A minibinder against a DUF2147 domain-containing protein

A tryptophan in a loop, with a proline beside it and hydrophobic strand residues on either side, is the landmark of this site on a DUF2147 domain-containing protein from Alphaproteobacteria. The structures and binding effects described here may be plausible, but all were computed and none was measured.

Target sequence: MHFLKLTTLALGSSAAIVAASPVLAADPGALAGSWRTPAKHGVVEIERCGGSICGKLVSSENILKNPELKDINNKDASKRDRRLKGLQILGGFKQDGNAWSGGTIYNPEDGGTYKATITPAGADTLKLKGCIVWPLCKTQTWTRIK

Starting binder, 67 residues: DEEYADRLPDIIAKEWYKDDPESIKDIIEAVKLLREYREKKGELSEEVRNALEEIIEGWEEKLKALQ

This is the structural model for those sequences.
Amino acid sequence: MHFLKLTTLALGSSAAIVAASPVLAADPGALAGSWRTPAKHGVVEIERCGGSICGKLVSSENILKNPELKDINNKDASKRDRRLKGLQILGGFKQDGNAWSGGTIYNPEDGGTYKATITPAGADTLKLKGCIVWPLCKTQTWTRIK
Amino acid sequence: DEEYADRLPDIIAKEWYKDDPESIKDIIEAVKLLREYREKKGELSEEVRNALEEIIEGWEEKLKALQ
Repeated sequence: MHFLKLTTLALGSSAAIVAASPVLAADPGALAGSWRTPAKHGVVEIERCGGSICGKLVSSENILKNPELKDINNKDASKRDRRLKGLQILGGFKQDGNAWSGGTIYNPEDGGTYKATITPAGADTLKLKGCIVWPLCKTQTWTRIK
Repeated sequence: DEEYADRLPDIIAKEWYKDDPESIKDIIEAVKLLREYREKKGELSEEVRNALEEIIEGWEEKLKALQ
């Protein structure tokens, strides 16, 4: 009887503690850095923003040709004079396991805002899933720039 | 083929915010092809099928209204 309690092998309880940790594994800082996108060879800088992550468009083929390029395709005419260089295009994400969901990505080429999910795929790769409307989605692979 | 099917979301996104009849026809065709491709791969759940069918019906009604 007393040895069964000494199965403080319920130290295996320690294992249960481990199970609670997955929430902490979704560290916003893990995605921080510069990322190359497949579209127009874009560069997005991701950083922490509160308990979330945010991303700014810092470069692309078109921005390199004209750093003063404006957000001319925006559906809101009052926003069309914004510079594309440095524009926040990722935001609104919430932790969802090891992924970040419920956020959006803005595409200045078509002026569209898309529902987005970001999933880490190793230290130097992420998957960005963007949807016009579910289930009409596309997944891109972004790679970290060192 | 899988390479063409991978481009269907890009085709749909390119046309999505246009409202001319030809763009709407392209959207409808692309969504129907995506449905067929997912069905052939066994990746078309009832939930996904219903969502795609609602999308197709909505665009078909819009196309009919433009005639």

In the starting model, helix 1 of the binder lay against the target's strand residues I132, V133, L136, C137 and K138, and the loop after it reached target K75. Helix 3 covered the landmark pair, W134 and P135, along with L136, while R38 in helix 2 made a hydrogen bond to the backbone of target P135. Every mutation was made in the binder, on the running best of the moment.

Let's talk about E57->R, which reversed the charge of a helix 3 glutamate that had no steady contact with the target. It was predicted to help binding and was carried forward. The arginine made no lasting contact either, and binder R38 lost its hydrogen bond to target P135, so the contacts do not explain the gain. One possibility is that a positive charge eased repulsion along a glutamate-rich helix.

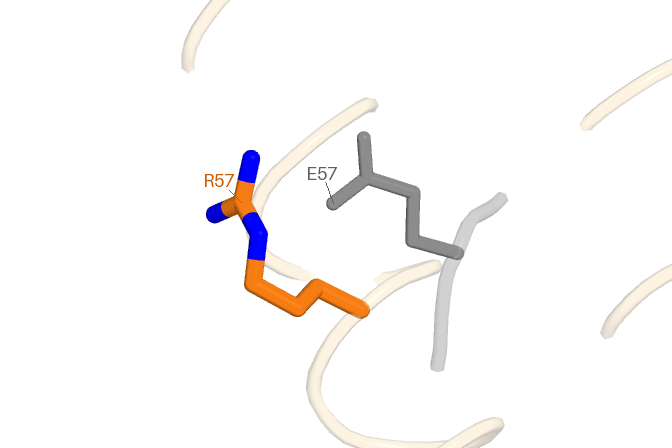
E57->R, with no target residue near enough to draw; close-ups show the old side chain in gray, the new one in orange and any target residues in blue. In every panel, a dashed line is a polar contact in that particular model; the text follows the consensus of the predictions, so the two can differ.

I12->L swapped a helix 1 isoleucine, which rested on target L136, for its isomer. Against the running best, the variant was at a large disadvantage in predicted binding. It could not be placed on the target with confidence. Leucine is just as hydrophobic but branches one carbon further out, which suggests that shape mattered here.

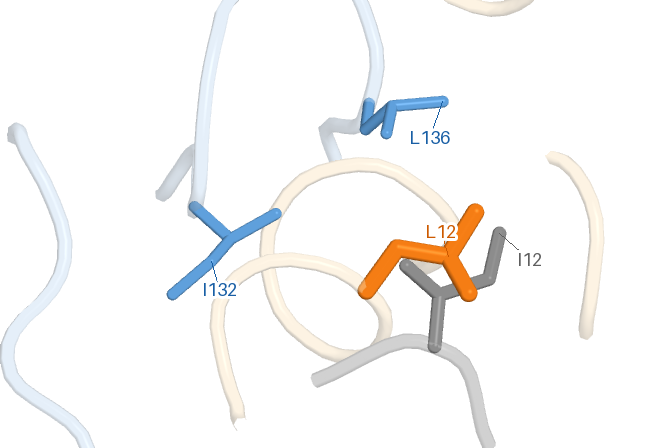
I12->L laid onto the earlier design's pose, with target I132 and L136.

Binder E47, in helix 3, lay against target W134. Following E47->V, the modelled complex was far less stable, and no reliable binding arrangement emerged. Glutamate can lay its methylene groups along an aromatic ring while keeping its charge in water. Valine may have lacked the reach, and it is also less comfortable in a helix.

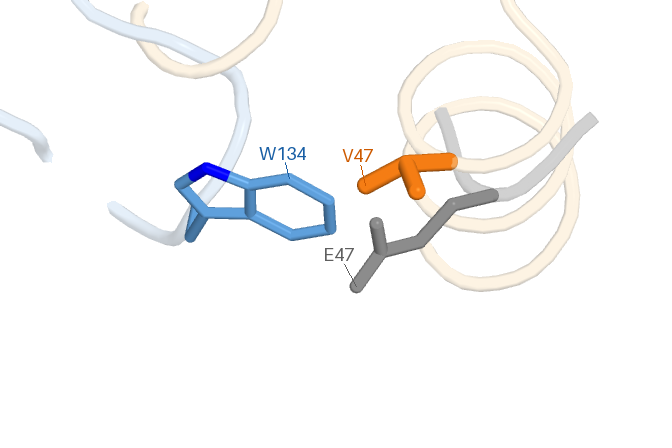
E47->V superimposed on the earlier pose, beside target W134.

Consider W16->S, at a helix 1 tryptophan that spanned target I132, V133 and L136. It hurt predicted binding badly and left the binder's position uncertain. A small, polar serine presumably could not replace the broad surface that the indole ring had offered to these hydrophobic side chains.

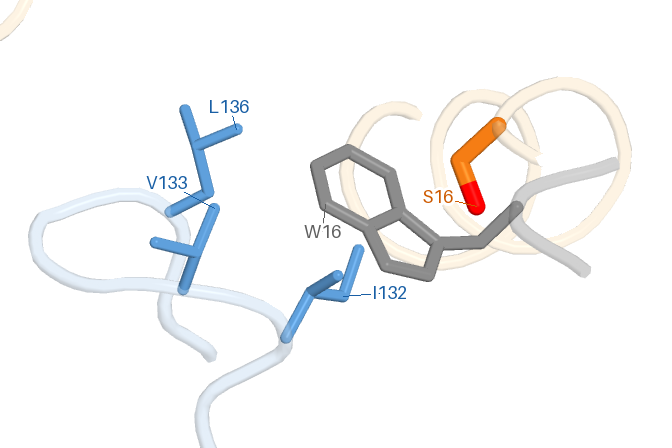
W16->S with target I132, V133 and L136.

W16->I put an aliphatic side chain in place of the same ring over target I132, V133 and L136. In the computed comparison, the advantage went to the running best by a wide margin. Again there was no trustworthy pose. Taken with the serine result, this suggested that the position needed tryptophan's size or flat shape as well as its hydrophobicity.

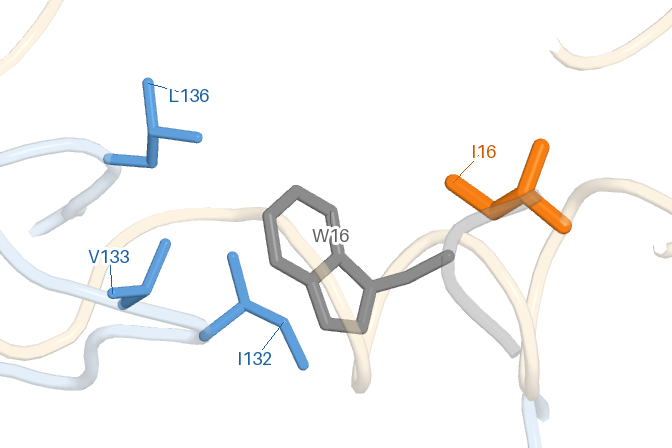
W16->I laid onto the earlier pose, with target I132, V133 and L136.

Binder V48 in helix 3 touched both W134 and P135 of the target. Following V48->A, the predicted complex was about equally stable, and valine stayed. Alanine reached the same partners. Elsewhere, binder A13 gained contact with target I132, binder I55 met target V133, and the R38 hydrogen bond returned. These adjustments may have offset the smaller side chain.

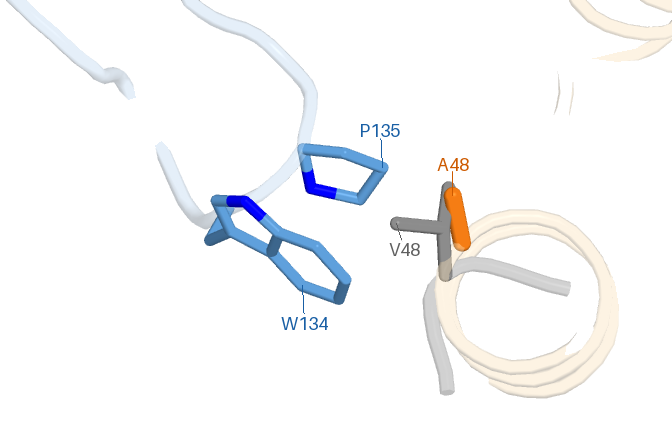
V48->A with target W134 and P135.

Let's turn to D10->A. This helix 1 aspartate leaned against target K138 and formed a salt bridge with it. The mutation was predicted to hurt binding severely, and the variant had no dependable placement. Alanine has neither a charge to pair with the lysine nor much length to lie along it, and either loss could have contributed.

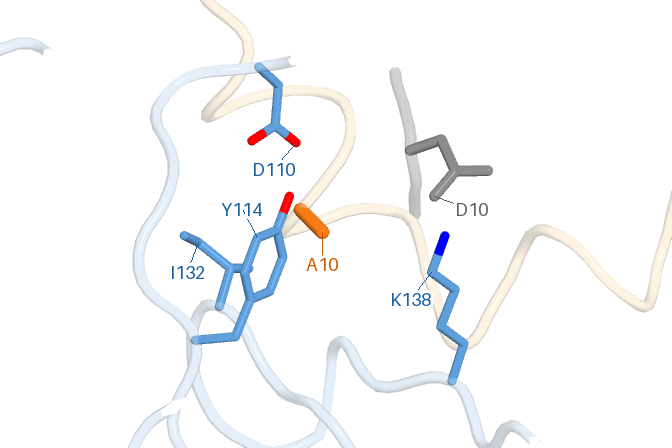
D10->A superimposed on the earlier pose, with target D110, Y114, I132 and K138.

D26->I replaced a helix 2 aspartate that made no consistent contact with the target. Set against the running best, the variant had the advantage in predicted binding, so I26 was kept alongside R57. The isoleucine also stayed off the interface, although binder Y17 now touched target G112 and binder I55 touched target V133. The effect was probably indirect, perhaps a change in how the helices settled together.

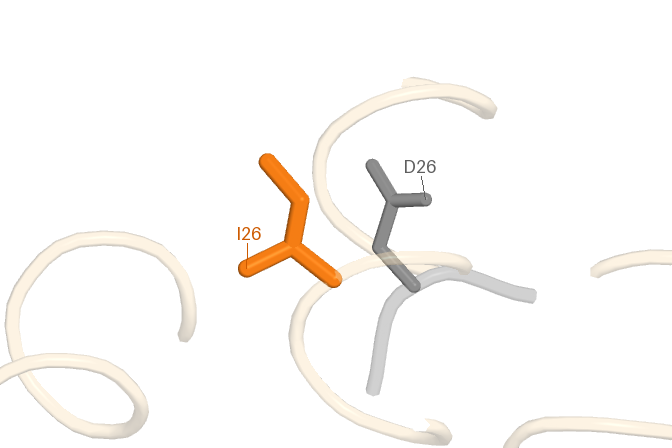
D26->I, with no target residue close enough to be drawn.

On this new background, binder W16 still covered target I132, V133 and L136. Following W16->S, the computed complex was far less stable, with no convincing docked arrangement. Whatever I26 contributed, it apparently could not make up for the missing ring.

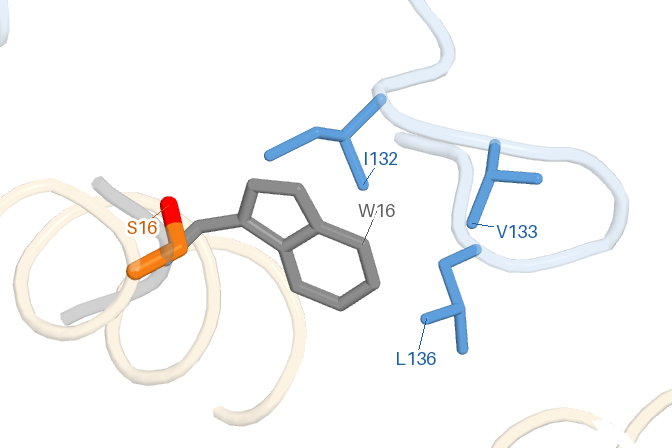
W16->S laid onto the earlier pose, with target I132, V133 and L136.

Now take Y17->F, which removed the hydroxyl from a loop tyrosine lying against target K75, G112 and I132. It left predicted binding essentially unchanged, and tyrosine was retained. Phenylalanine kept those partners, added target D110 and Y114, and made a backbone hydrogen bond to K75. The hydroxyl seemed dispensable, though the wider footprint brought no evident benefit.

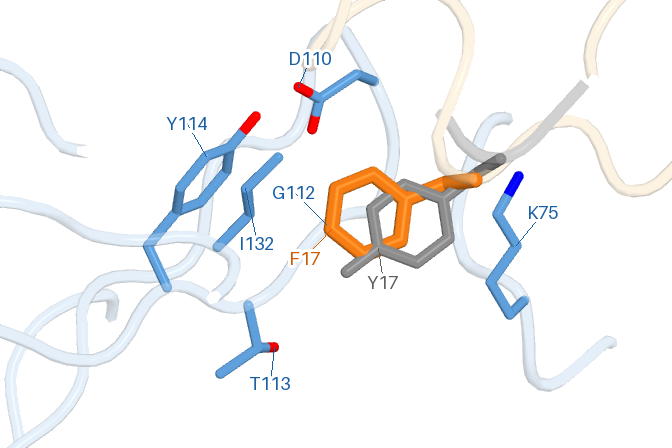
Y17->F with target K75, D110, G112, T113, Y114 and I132.

W16->I, on the I26 background, took away the ring over target I132, V133 and L136. In predicted binding, the running best held a large advantage. This time the model could be read, and the isoleucine only grazed target I132, reaching neither V133 nor L136. Binder I12 and A13 gained contact with I132 while Y17 lost it. The shorter side chain seemed unable to bridge the patch.

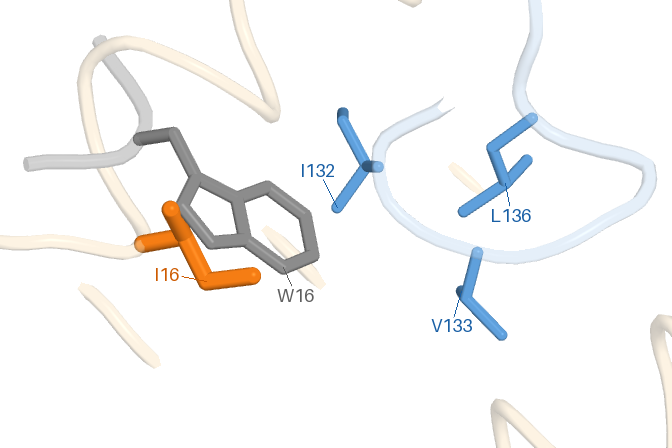
W16->I with target I132, V133 and L136.

Binder P9, in helix 1, only brushed target C137 and K138 in the running best. Following P9->I, the modelled complex was more stable, and I9 was carried forward with I26 and R57. Isoleucine settled against both residues and also reached target L136. Around it, binder D6 met K138 and binder I12 and A13 met I132, while Y17 left I132 and D10 kept only its salt bridge to K138. The larger hydrophobic side chain probably covered the strand more fully. Replacing proline also restores a backbone amide hydrogen, which may have steadied the helix.

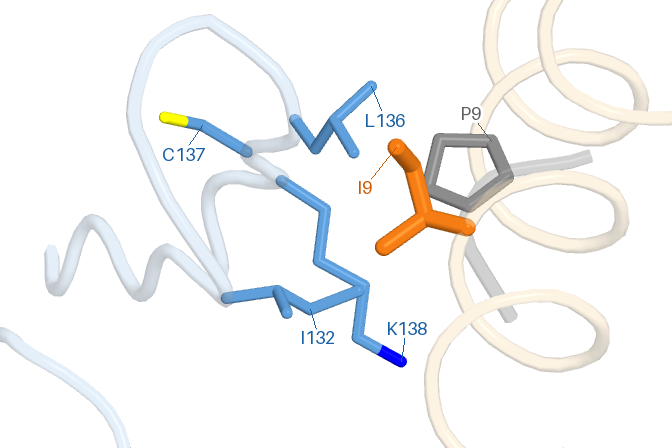
P9->I with target I132, L136, C137 and K138.

Let's look at L34->F, which enlarged a helix 2 leucine in marginal contact with target L136. It made no appreciable difference to predicted binding and was not kept. The phenyl ring made fuller contact with L136, and binder L52 reached that residue too. Target L136 was already surrounded by binder I9, I12, W16 and I55, so there may have been little left to gain by covering it further.

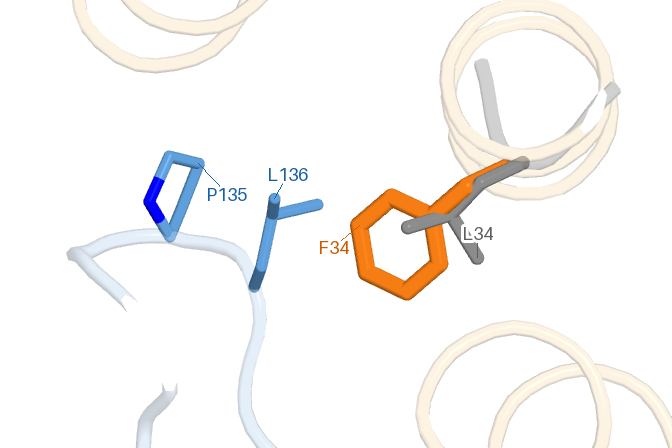
L34->F with target P135 and L136.

D10->L put leucine in place of the aspartate that formed the salt bridge with target K138. Compared on predicted binding, the running best came out ahead. Leucine lay along the lysine side chain but could not pair with its charge. Since alanine had also fared poorly here, the negative charge looks like the useful feature, with nonpolar contact an incomplete substitute.

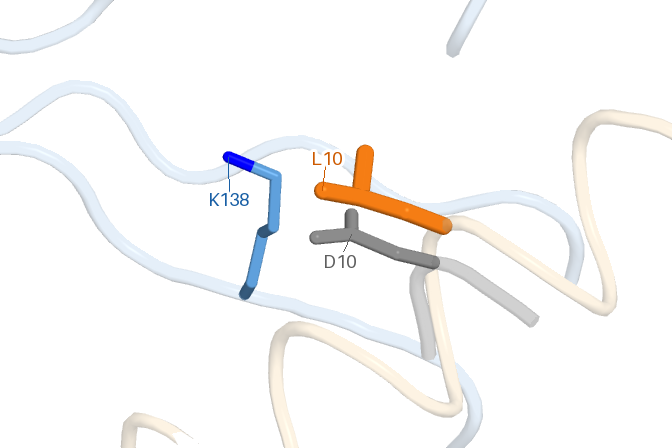
D10->L beside target K138.

Binder L52, in helix 3, rested on target P135. Following L52->S, the computed complex was about as stable as before, and leucine remained. Serine scarcely reached the proline, and binder I12 lost its contact with target L136, but R38 regained its hydrogen bond to the P135 backbone. That bond may have compensated, or the leucine contact may never have contributed much.

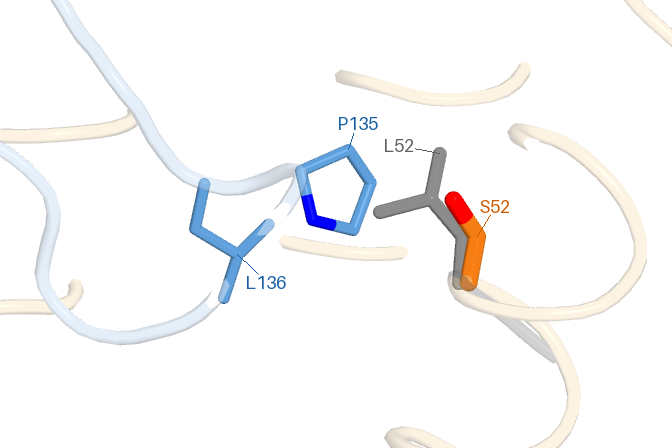
L52->S with target P135 and L136.

Consider V48->M, which put a longer, flexible side chain where valine touched target W134 and P135. Predicted binding hardly changed, so the running best stood. Methionine kept the contact with the proline and gave up the one with the tryptophan. With alanine, valine and methionine all performing alike, this position appeared to place little demand on size.

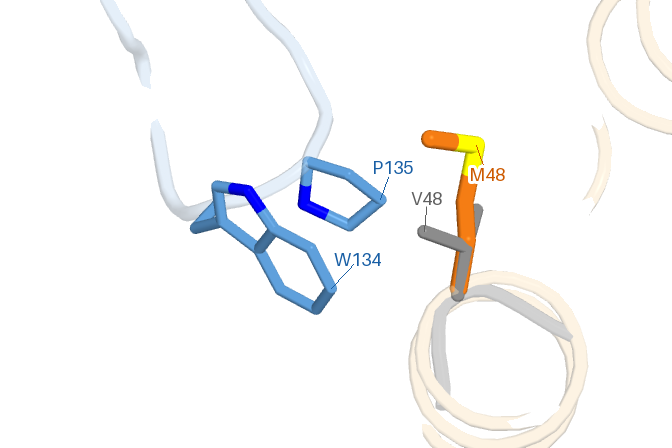
V48->M with target W134 and P135.

A51->V added bulk to a helix 3 alanine facing target W134 and P135. Between the variant and the running best, predicted binding was roughly a tie, and alanine stayed. Valine touched the same pair. There was apparently room for the extra methyl groups, but they found no new partner.

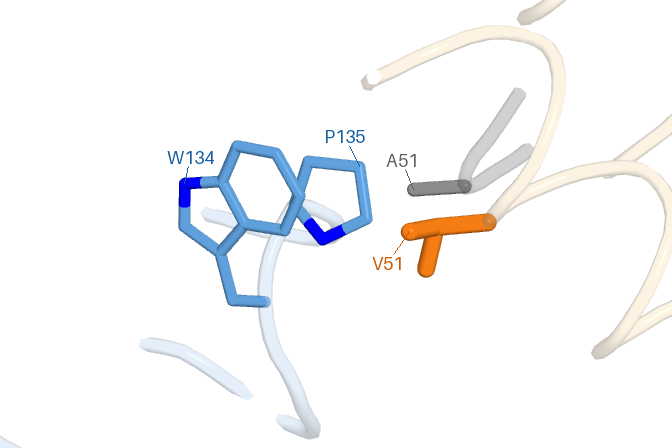
A51->V with target W134 and P135.

Binder A13, in helix 1, sat against target Y114 and I132. Following A13->L, the modelled complex was less stable, and the mutation was dropped. Leucine had the same partners, so the contacts alone do not account for the loss. A plausible reading is that the helix approached the target closely here, and a larger side chain was harder to accommodate.

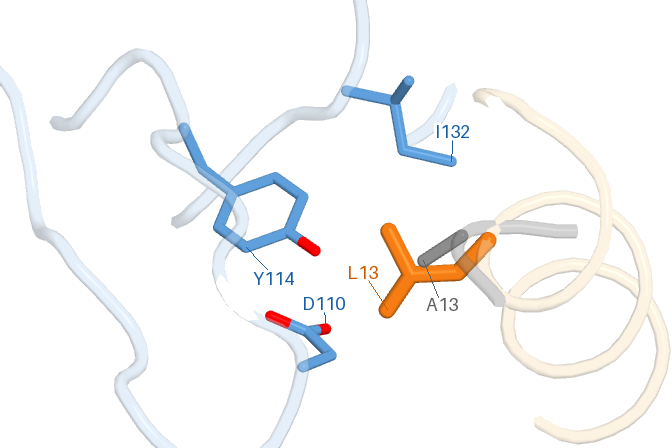
A13->L with target D110, Y114 and I132.

The best design overall carried P9->I/D26->I/E57->R. Its predicted binding was far better than that of the starting binder, and its interface was modelled with confidence.

Final binder: DEEYADRLIDIIAKEWYKDDPESIKIIIEAVKLLREYREKKGELSEEVRNALEEIIRGWEEKLKALQ

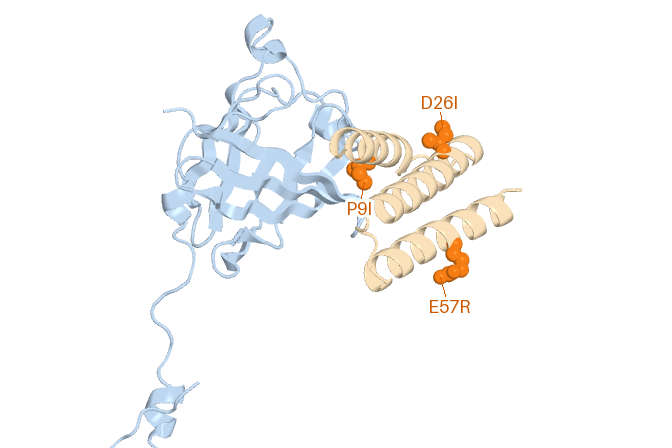
The whole final complex, with the target in pale blue, the binder in pale orange and the side chains that differ from the start as orange spheres.

For this target, the predictions favor a binder whose first helix fits closely against the strand residues between I132 and K138. They favor tryptophan at binder position 16 to span target I132, V133 and L136, isoleucine at 12 against I132 and L136, and isoleucine over proline at 9, along L136, C137 and K138. A small side chain suits position 13, opposite target Y114 and I132, and aspartate at 10 supplies the charge partner for K138. On helix 3, glutamate at 47 is strongly preferred to valine beside target W134.

Binder positions 17, 34, 48, 51 and 52 tolerated the replacements tried, and extra contact at 17 or 34 gave no predicted gain. Away from the interface, the models favor isoleucine at 26 and arginine at 57, probably for effects within the binder itself. The changes they argue against are shrinking W16, moving the branch point of I12, removing the charge of D10, enlarging A13 to leucine and putting valine at 47.